A phenylalanine on a surface loop offers its ring to a binder at this site on a response regulatory domain-containing protein from Aquificales. Nearby lie an arginine, a glutamate and a helix bearing leucine and methionine.

Target sequence: MEKVLIIDENLMLNSKIKQLATLAGYEAKIIAFFKEKDLSKIDEFNPDFVIVNLESKRNPVFELIPKIKEKNVKIVGYCGHTRTDLAGKAKEFGVDFVATNGMITSQLPQILEGIKKGIA

Starting minibinder, 92 residues: NKISLTKKQARELFRRVVKLLRKRAKEAGKKFTKQQEYFIDVIRQYFEKLADDMVFILEQFEKGLKEADPENAEFFKDLIEIFKKELKKFIN

This is the structural model for those sequences.
């Protein structure tokens, strides 16, 4: 069973993402508050995808992204559709796909399949 | 500034809030949806990690109410009401 780790404190977004992932057959885990000391939890859970809220106020996501990349896991970032600055920064930091909030809450399975197939 | 609880107080507040929230749902003849159970899990993480900032937790509940569809609006209204009432018992 493929695995998704969700790093986001926003309960409306993280719950919907978990719901979509679970419905699509993924094992999904939410860690609402994730700091550098929590990086070992990625090794323990062994996710195929890490999904991060680029607008997080409580998680240092741009500090985390390079360290997560070192673990050879695919990273999906999301933010509001007007935050093209965050989308651009995330791409520069090597995030594998950047979605809008609308995309991540409606098209998550398609996004993950695209990354697996190298289309994203 | 912020309303702070100890970690022990925050865990107790979480248990009381969830207990009362489930009781109210049961009295209305309802069970939580799967998504609402996911809300409760995230809320548990809030209380575990943000015992020092009850105002931020309330802000997240209020944001949830503002963004909720009709199915979840009642959940957040009840949650906010219960949280505020129970929190006052710890700070008074």
């Amino acid at each position: 069973m493929e695995k998704v780790l969700i790093i986001d404190e926003n309960l409306m977004l993280n719950s919907k993402i978990k719901q979509l992932a679970t419905l699509a057959g993924y094992e999904a885990k939410i860690i609402a508050f994730f700091k550098e000391k929590d990086l070992s939890k990625i090794d323990e859970f062994n996710p195929d995808f890490v999904i991060v809220n680029l607008e997080s106020k409580r998680n240092p996501v741009f500090e985390l992204i390079p360290k997560i990349k070192e673990k050879n896991v695919k990273i999906v970032g999301y933010c509001g559709h007007t935050r093209t600055d965050l989308a651009g920064k995330a791409k520069e930091f090597g995030v594998d796909f950047v979605a809008t909030n609308g995309m991540i809450t409606s098209q998550l399975p398609q996004i993950l399949e695209g990354i697996k197939k190298g289309i994203a | 500034n912020k309303i702070s609880l100890t970690k022990k107080q925050a865990r107790e507040l979480f248990r009381r809030v969830v207990k009362l929230l489930r009781k109210r749902a049961k009295e209305a003849g309802k069970k939580f949806t799967k998504q609402q159970e996911y809300f409760i899990d995230v809320i548990r993480q809030y209380f575990e990690k943000l015992a020092d900032d009850m105002v931020f937790i309330l802000e997240q509940f209020e944001k949830g109410l503002k963004e909720a569809d009709p199915e979840n609006a009642e959940f957040f209204k009840d949650l906010i009401e219960i949280f505020k009432k129970e929190l006052k018992k710890f700070i008074n």

All structures and binding effects described here are computational estimates that no experiment has tested.

The binder's second helix supplies most of the starting interface. Its Phe39 and Val42 rest against target Leu11, its Gln45 and Tyr46 hydrogen-bond to the target backbone, and Asp53, in the following loop, pairs with target Arg58. Each mutant is compared with the parent, the best design so far. Substitutions always refer to the binder.

Q45R ranks far lower than the parent. Binder Gln45 hydrogen-bonds to the backbone of target Ile30 and Ala32 while lying against Ala32 and Phe33. The mutant has no reliable docked structure. Arginine is longer, and its side chain donates hydrogen bonds without accepting them, so it probably cannot reproduce the amide's fit.

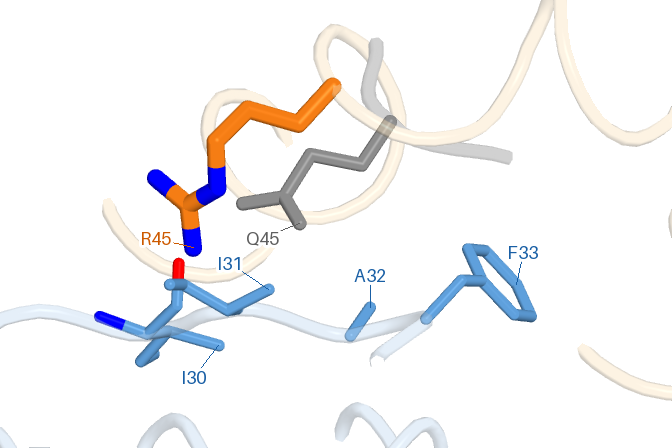
Q45R laid onto the parent's pose near target Ile30, Ala32 and Phe33, with the old side chain gray, the new one orange and target residues blue. Here and below, any dashes link polar atoms that lie close in one sampled model; the text goes by what most predictions agree on, which may be fewer bonds.

Q35Y/F39V/F56K also ranks much worse, with no dependable binding mode. In the parent, Gln35 hydrogen-bonds to target Ser15, Phe39 covers target Leu11, Met12 and Ser15, and Phe56 leans on target Arg58. Valine offers less nonpolar surface and lysine could repel the arginine, but the effects cannot be separated.

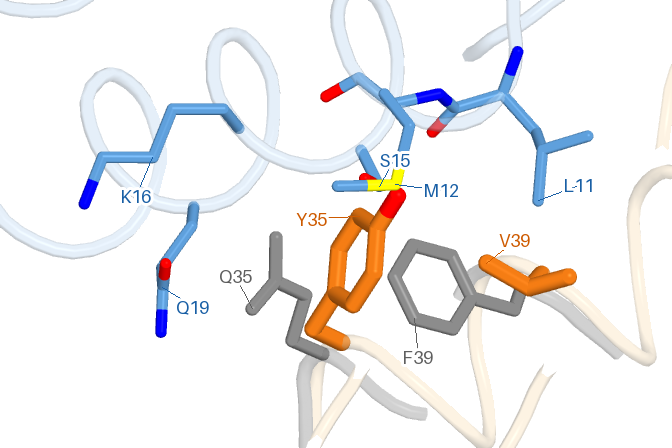
Q35Y and F39V laid onto the parent's pose beside target Leu11, Met12 and Ser15.

With Y38L, the modelled interaction gets weaker. Tyr38 of the second helix spans target Ser15, Lys18 and Gln19. Leucine keeps Lys18 and Gln19 but loses Ser15, whose hydrogen bond with binder Gln35 also disappears. A new bond from binder Tyr46 to the backbone of target Leu11 apparently does not compensate.

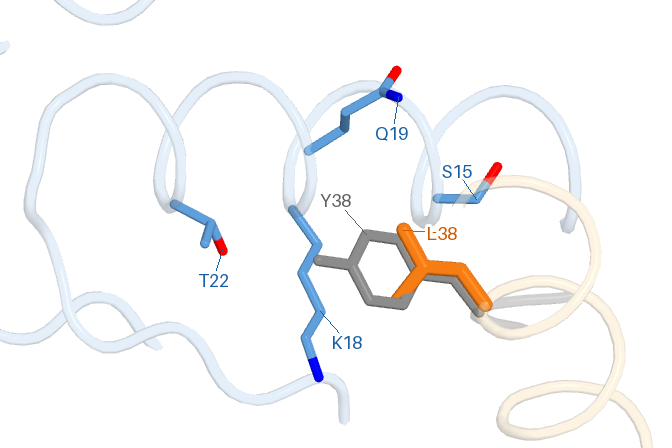
Y38L beside target Ser15, Lys18 and Gln19.

Q35T/V42Q/F76V ranks far worse, and its placement on the target is uncertain. It shortens the partner of target Ser15, puts a polar amide where Val42 meets target Leu11, Asn14 and Ile30, and removes the fourth-helix ring covering target Leu11 and Met12. Poorer nonpolar packing is a plausible cause.

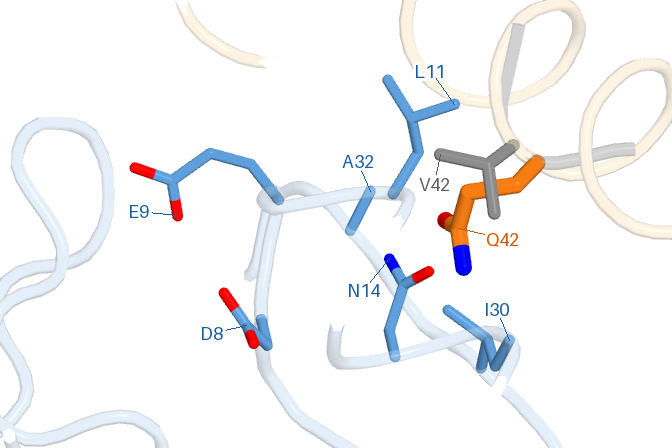
V42Q laid onto the parent's pose near target Leu11, Asn14 and Ile30.

For Y46R/L50E/G64V, predicted affinity decreases sharply, and no convincing complex emerges. The parent's Tyr46 sits among target Glu9, Leu11 and Phe33 and hydrogen-bonds to the Glu9 backbone. Its Leu50 contacts target Phe33, while Gly64 only grazes target Met12. Losing the tyrosine looks costly, although the other substitutions may contribute.

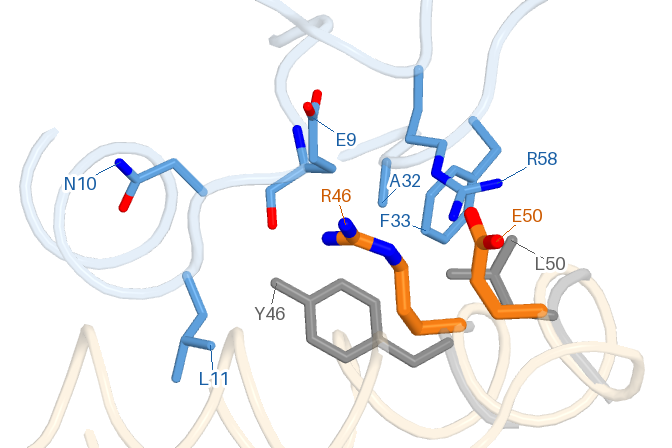
Y46R and L50E laid onto the parent's pose near target Glu9, Leu11, Phe33 and Arg58.

L50A leaves the ranking essentially unchanged. Alanine at this loop position hardly reaches target Phe33 or Arg58, but binder Phe56 now contacts target Glu9 and Phe33, perhaps replacing the leucine's packing. Binder Tyr46 gains a bond to the target Leu11 backbone. Binder Gln35 loses its bond to target Ser15, so that bond seems expendable here.

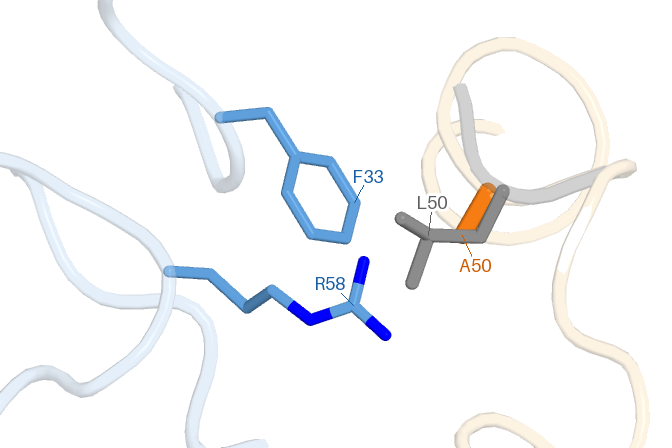
L50A beside target Phe33 and Arg58.

Y38F ranks lower. Removing just the hydroxyl preserves contact with target Lys18 and Gln19, but both the ring and binder Gln35 let go of target Ser15. Binder Tyr46 also stops packing against target Glu9 and Leu11, suggesting a small shift of the helix.

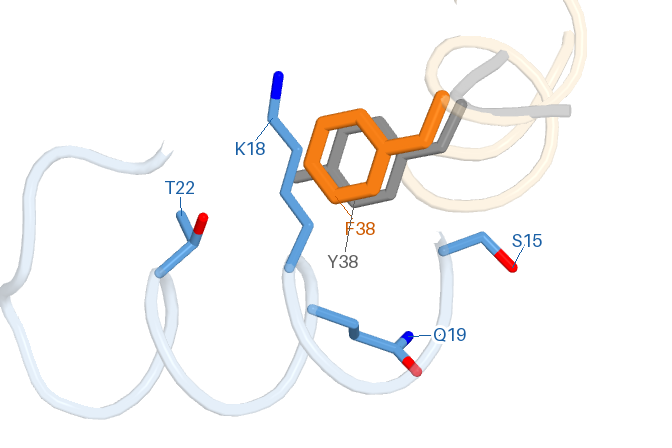
Y38F beside target Ser15, Lys18 and Gln19.

D53M brings a large decrease in predicted affinity. Methionine still touches target Arg58 but cannot form the aspartate's salt bridge, and binder Lys49 ends up near another positive charge, target Lys37. Simple contact with this arginine seems a poor replacement for charge pairing.

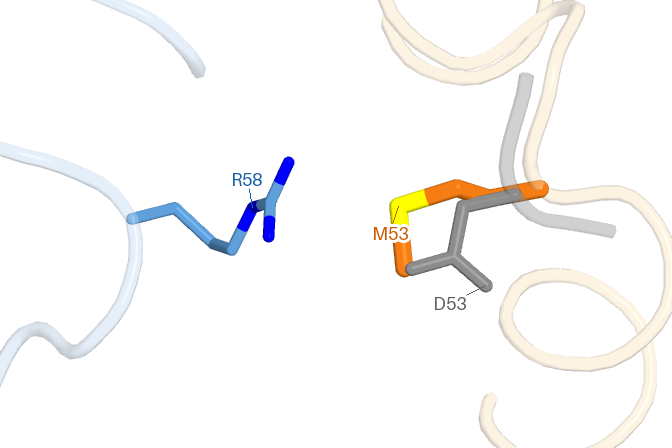
D53M beside target Arg58.

With L50Y, the modelled interaction gets stronger. Where leucine reaches only target Phe33, tyrosine lies against both Phe33 and Arg58 and hydrogen-bonds to the arginine, which probably helps. In the third helix, binder Phe56 gains contact with Phe33, and Glu67 hydrogen-bonds to target Asn10. Binder Lys49 exchanges one like-charged target neighbor, Lys41, for Lys37. This mutant becomes the parent.

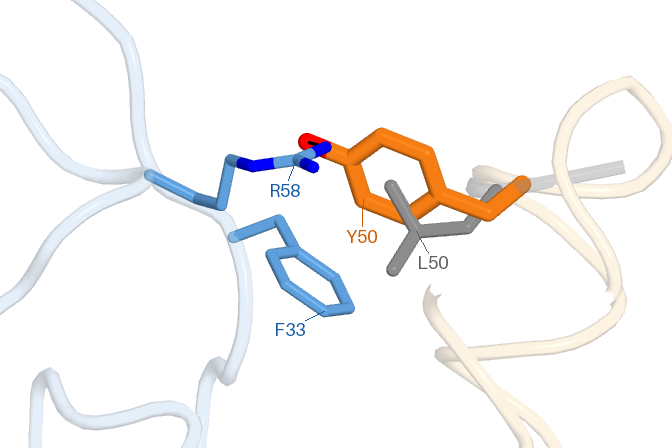
L50Y beside target Phe33 and Arg58.

Y38F/Y50E/Q60R ranks higher than that new parent. Glu50 retains the packing on target Phe33 and Arg58 and replaces the hydrogen bond with a salt bridge. Phe38 this time keeps target Ser15 along with Lys18 and Gln19. Arg60, like the glutamine before it, only skims the target, and binder Lys49 is again near target Lys41. The salt bridge is an attractive explanation, but no single mutant isolates it. All three substitutions carry forward, including Phe38, which ranked lower alone in the starting design.

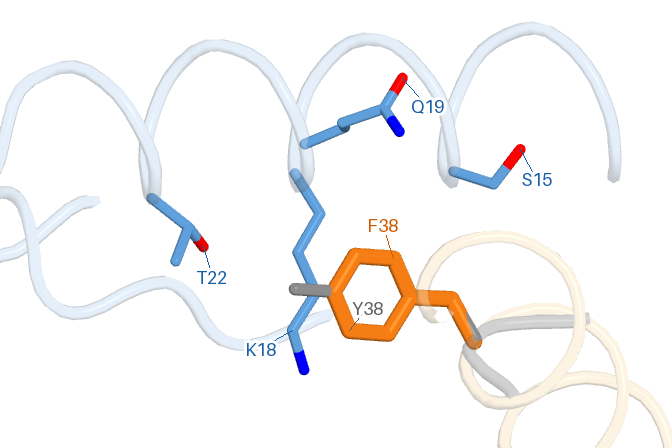
Y38F beside target Ser15, Lys18 and Gln19.

Predicted affinity holds about level with F38D. Aspartate gives up the ring's contacts with target Ser15 and Gln19 but forms a salt bridge with Lys18. Charge pairing appears to offset the lost packing, and the parent keeps Phe38.

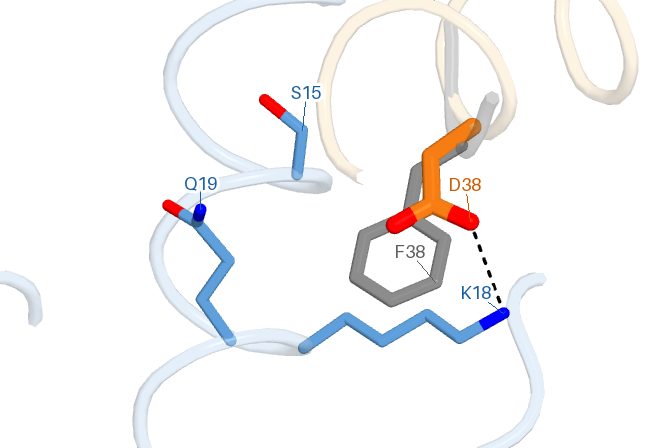
F38D beside target Ser15, Lys18 and Gln19.

F38D/F56Y/E67Q ranks worse. Asp38 again pairs with target Lys18. Tyr56 touches target Phe33 and Arg58 as phenylalanine does, and Gln67 preserves the glutamate's contacts with target Asn10 and Met12. Since F38D alone is neutral, suspicion falls on the added substitutions, but their contacts do not explain the decline.

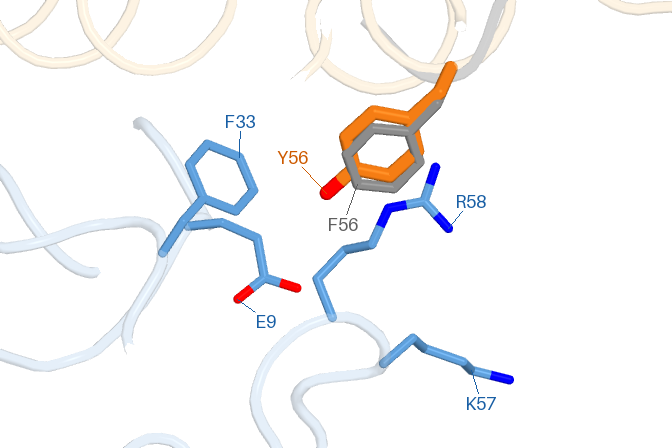
F56Y near target Phe33 and Arg58.

Y46L makes the modelled interaction much weaker. Leucine retains target Phe33 but loses the packing on Glu9 and Leu11 and the hydrogen bond to the Glu9 backbone. Binder Gln35 also packs less against target Ser15. Nonpolar character alone seems insufficient at position 46, where tyrosine supplies both reach and a hydroxyl.

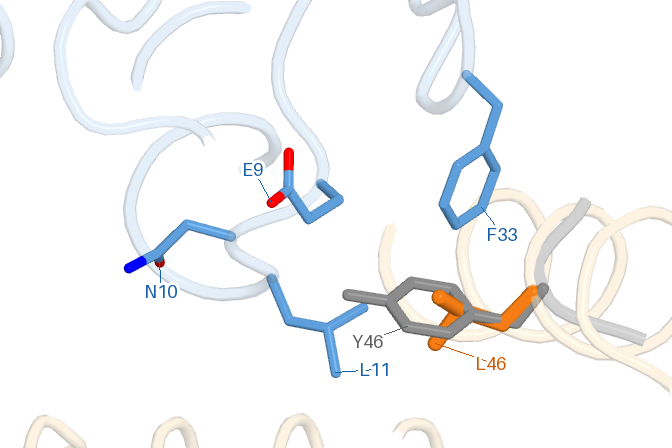
Y46L among target Glu9, Leu11 and Phe33.

Predicted affinity decreases with F38D/F56Y/K88P. Asp38 pairs with target Lys18, and Tyr56 keeps target Phe33 and Arg58. Position 88 has no stable contact with the target either way, but proline may distort the fourth helix, and binder Phe61 loses target Leu11. F56Y has now appeared in two lower-ranking mutants, though never alone.

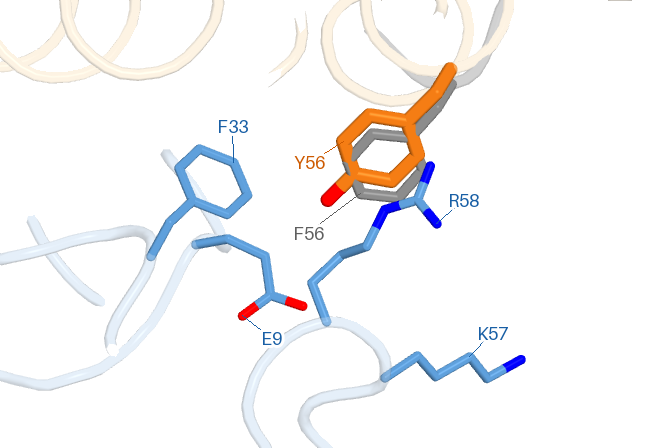
F56Y near target Glu9, Phe33 and Arg58.

F38L/F61D/A68M ranks far lower and cannot be docked with confidence. It removes the ring spanning target Ser15, Lys18 and Gln19, enlarges a loop residue that just brushes target Met12, and replaces Phe61, a partner of target Leu11, with aspartate. A charge beside that leucine is likely unfavorable, but its share of the loss is unknown.

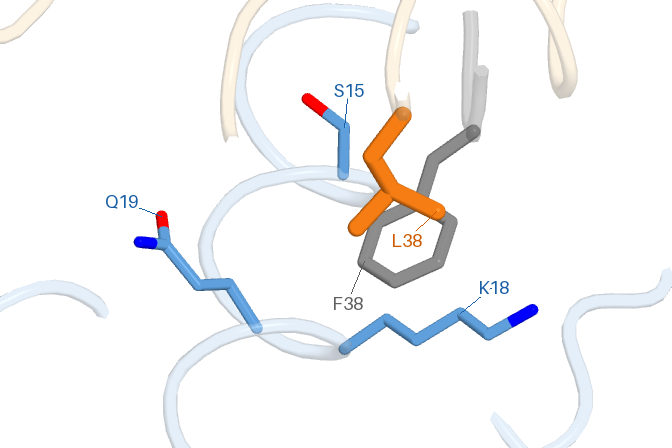
F38L laid onto the parent's pose beside target Ser15, Lys18 and Gln19.

With Q35G/F38I/F56L, predicted affinity decreases steeply. Ile38 keeps the ring's partners, but Gly35 loses target Ser15, and Leu56 leaves target Phe33 and scarcely meets Arg58. Binder Phe39 loses target Met12 and Ser15, and Val42 loses target Leu11. New hydrogen bonds, from binder Tyr46 to target Asn14 and binder Arg60 to the target Glu9 backbone, apparently cannot offset this loosened packing.

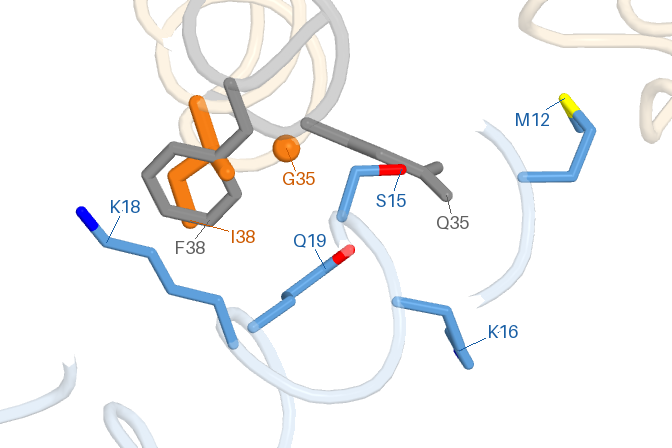
F38I and Q35G near target Ser15, Lys18 and Gln19.

Y46F/E50R/E67W ranks much worse, and the binder adopts a different pose. Phe46 lacks the hydroxyl that bonds to the target Glu9 backbone and only grazes target Met12. Arg50, opposite in charge to the former partner of target Arg58, finds no lasting contact. Trp67 loses the bond to target Asn10 and lies on Met12, Lys16 and Thr105. Any of these could drive the rearrangement.

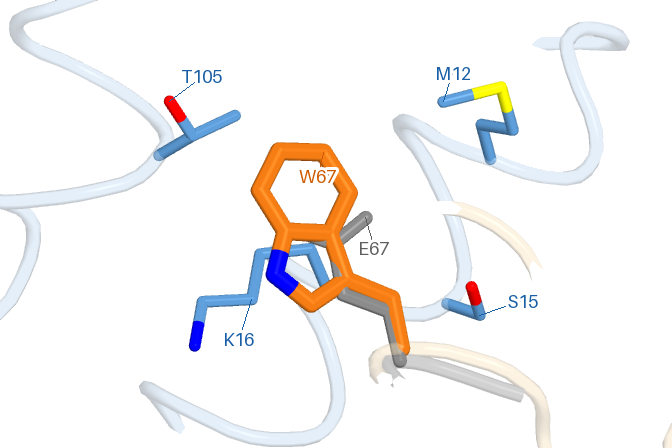
E67W near target Met12, Lys16 and Thr105, with the old binder laid onto the new pose.

The best design overall is therefore Y38F/L50E/Q60R relative to the start, reached by way of L50Y. It ranks higher than the starting design, and its interface is predicted with confidence.

Final sequence: NKISLTKKQARELFRRVVKLLRKRAKEAGKKFTKQQEFFIDVIRQYFEKEADDMVFILERFEKGLKEADPENAEFFKDLIEIFKKELKKFIN

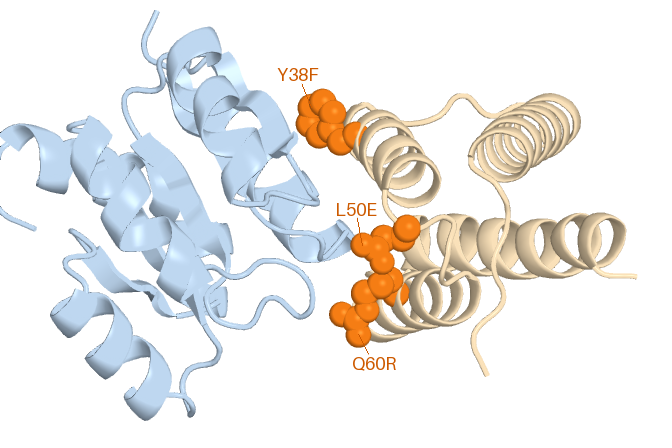
The final complex, with the target pale blue, the binder pale orange and side chains that differ from the start shown as orange spheres.

The predictions favor a binder that reaches the target backbone with glutamine at position 45 and tyrosine at 46. They favor acidic partners for target Arg58, clearly at binder position 53 and probably at 50, where tyrosine also ranks above leucine. Binder Phe56 covers target Phe33 and Arg58, while Phe39, Val42, Phe61 and Phe76 surround target Leu11. These appear best kept nonpolar and at their present size, although that evidence comes from combined substitutions. Position 38 depends on context, accepting an aromatic ring or an aspartate that pairs with target Lys18.

The clearest changes to avoid are arginine at 45, leucine at 46 and loss of the negative charge at 53. More tentatively, the predictions disfavor positive side chains facing target Arg58 and polar or smaller ones around target Leu11.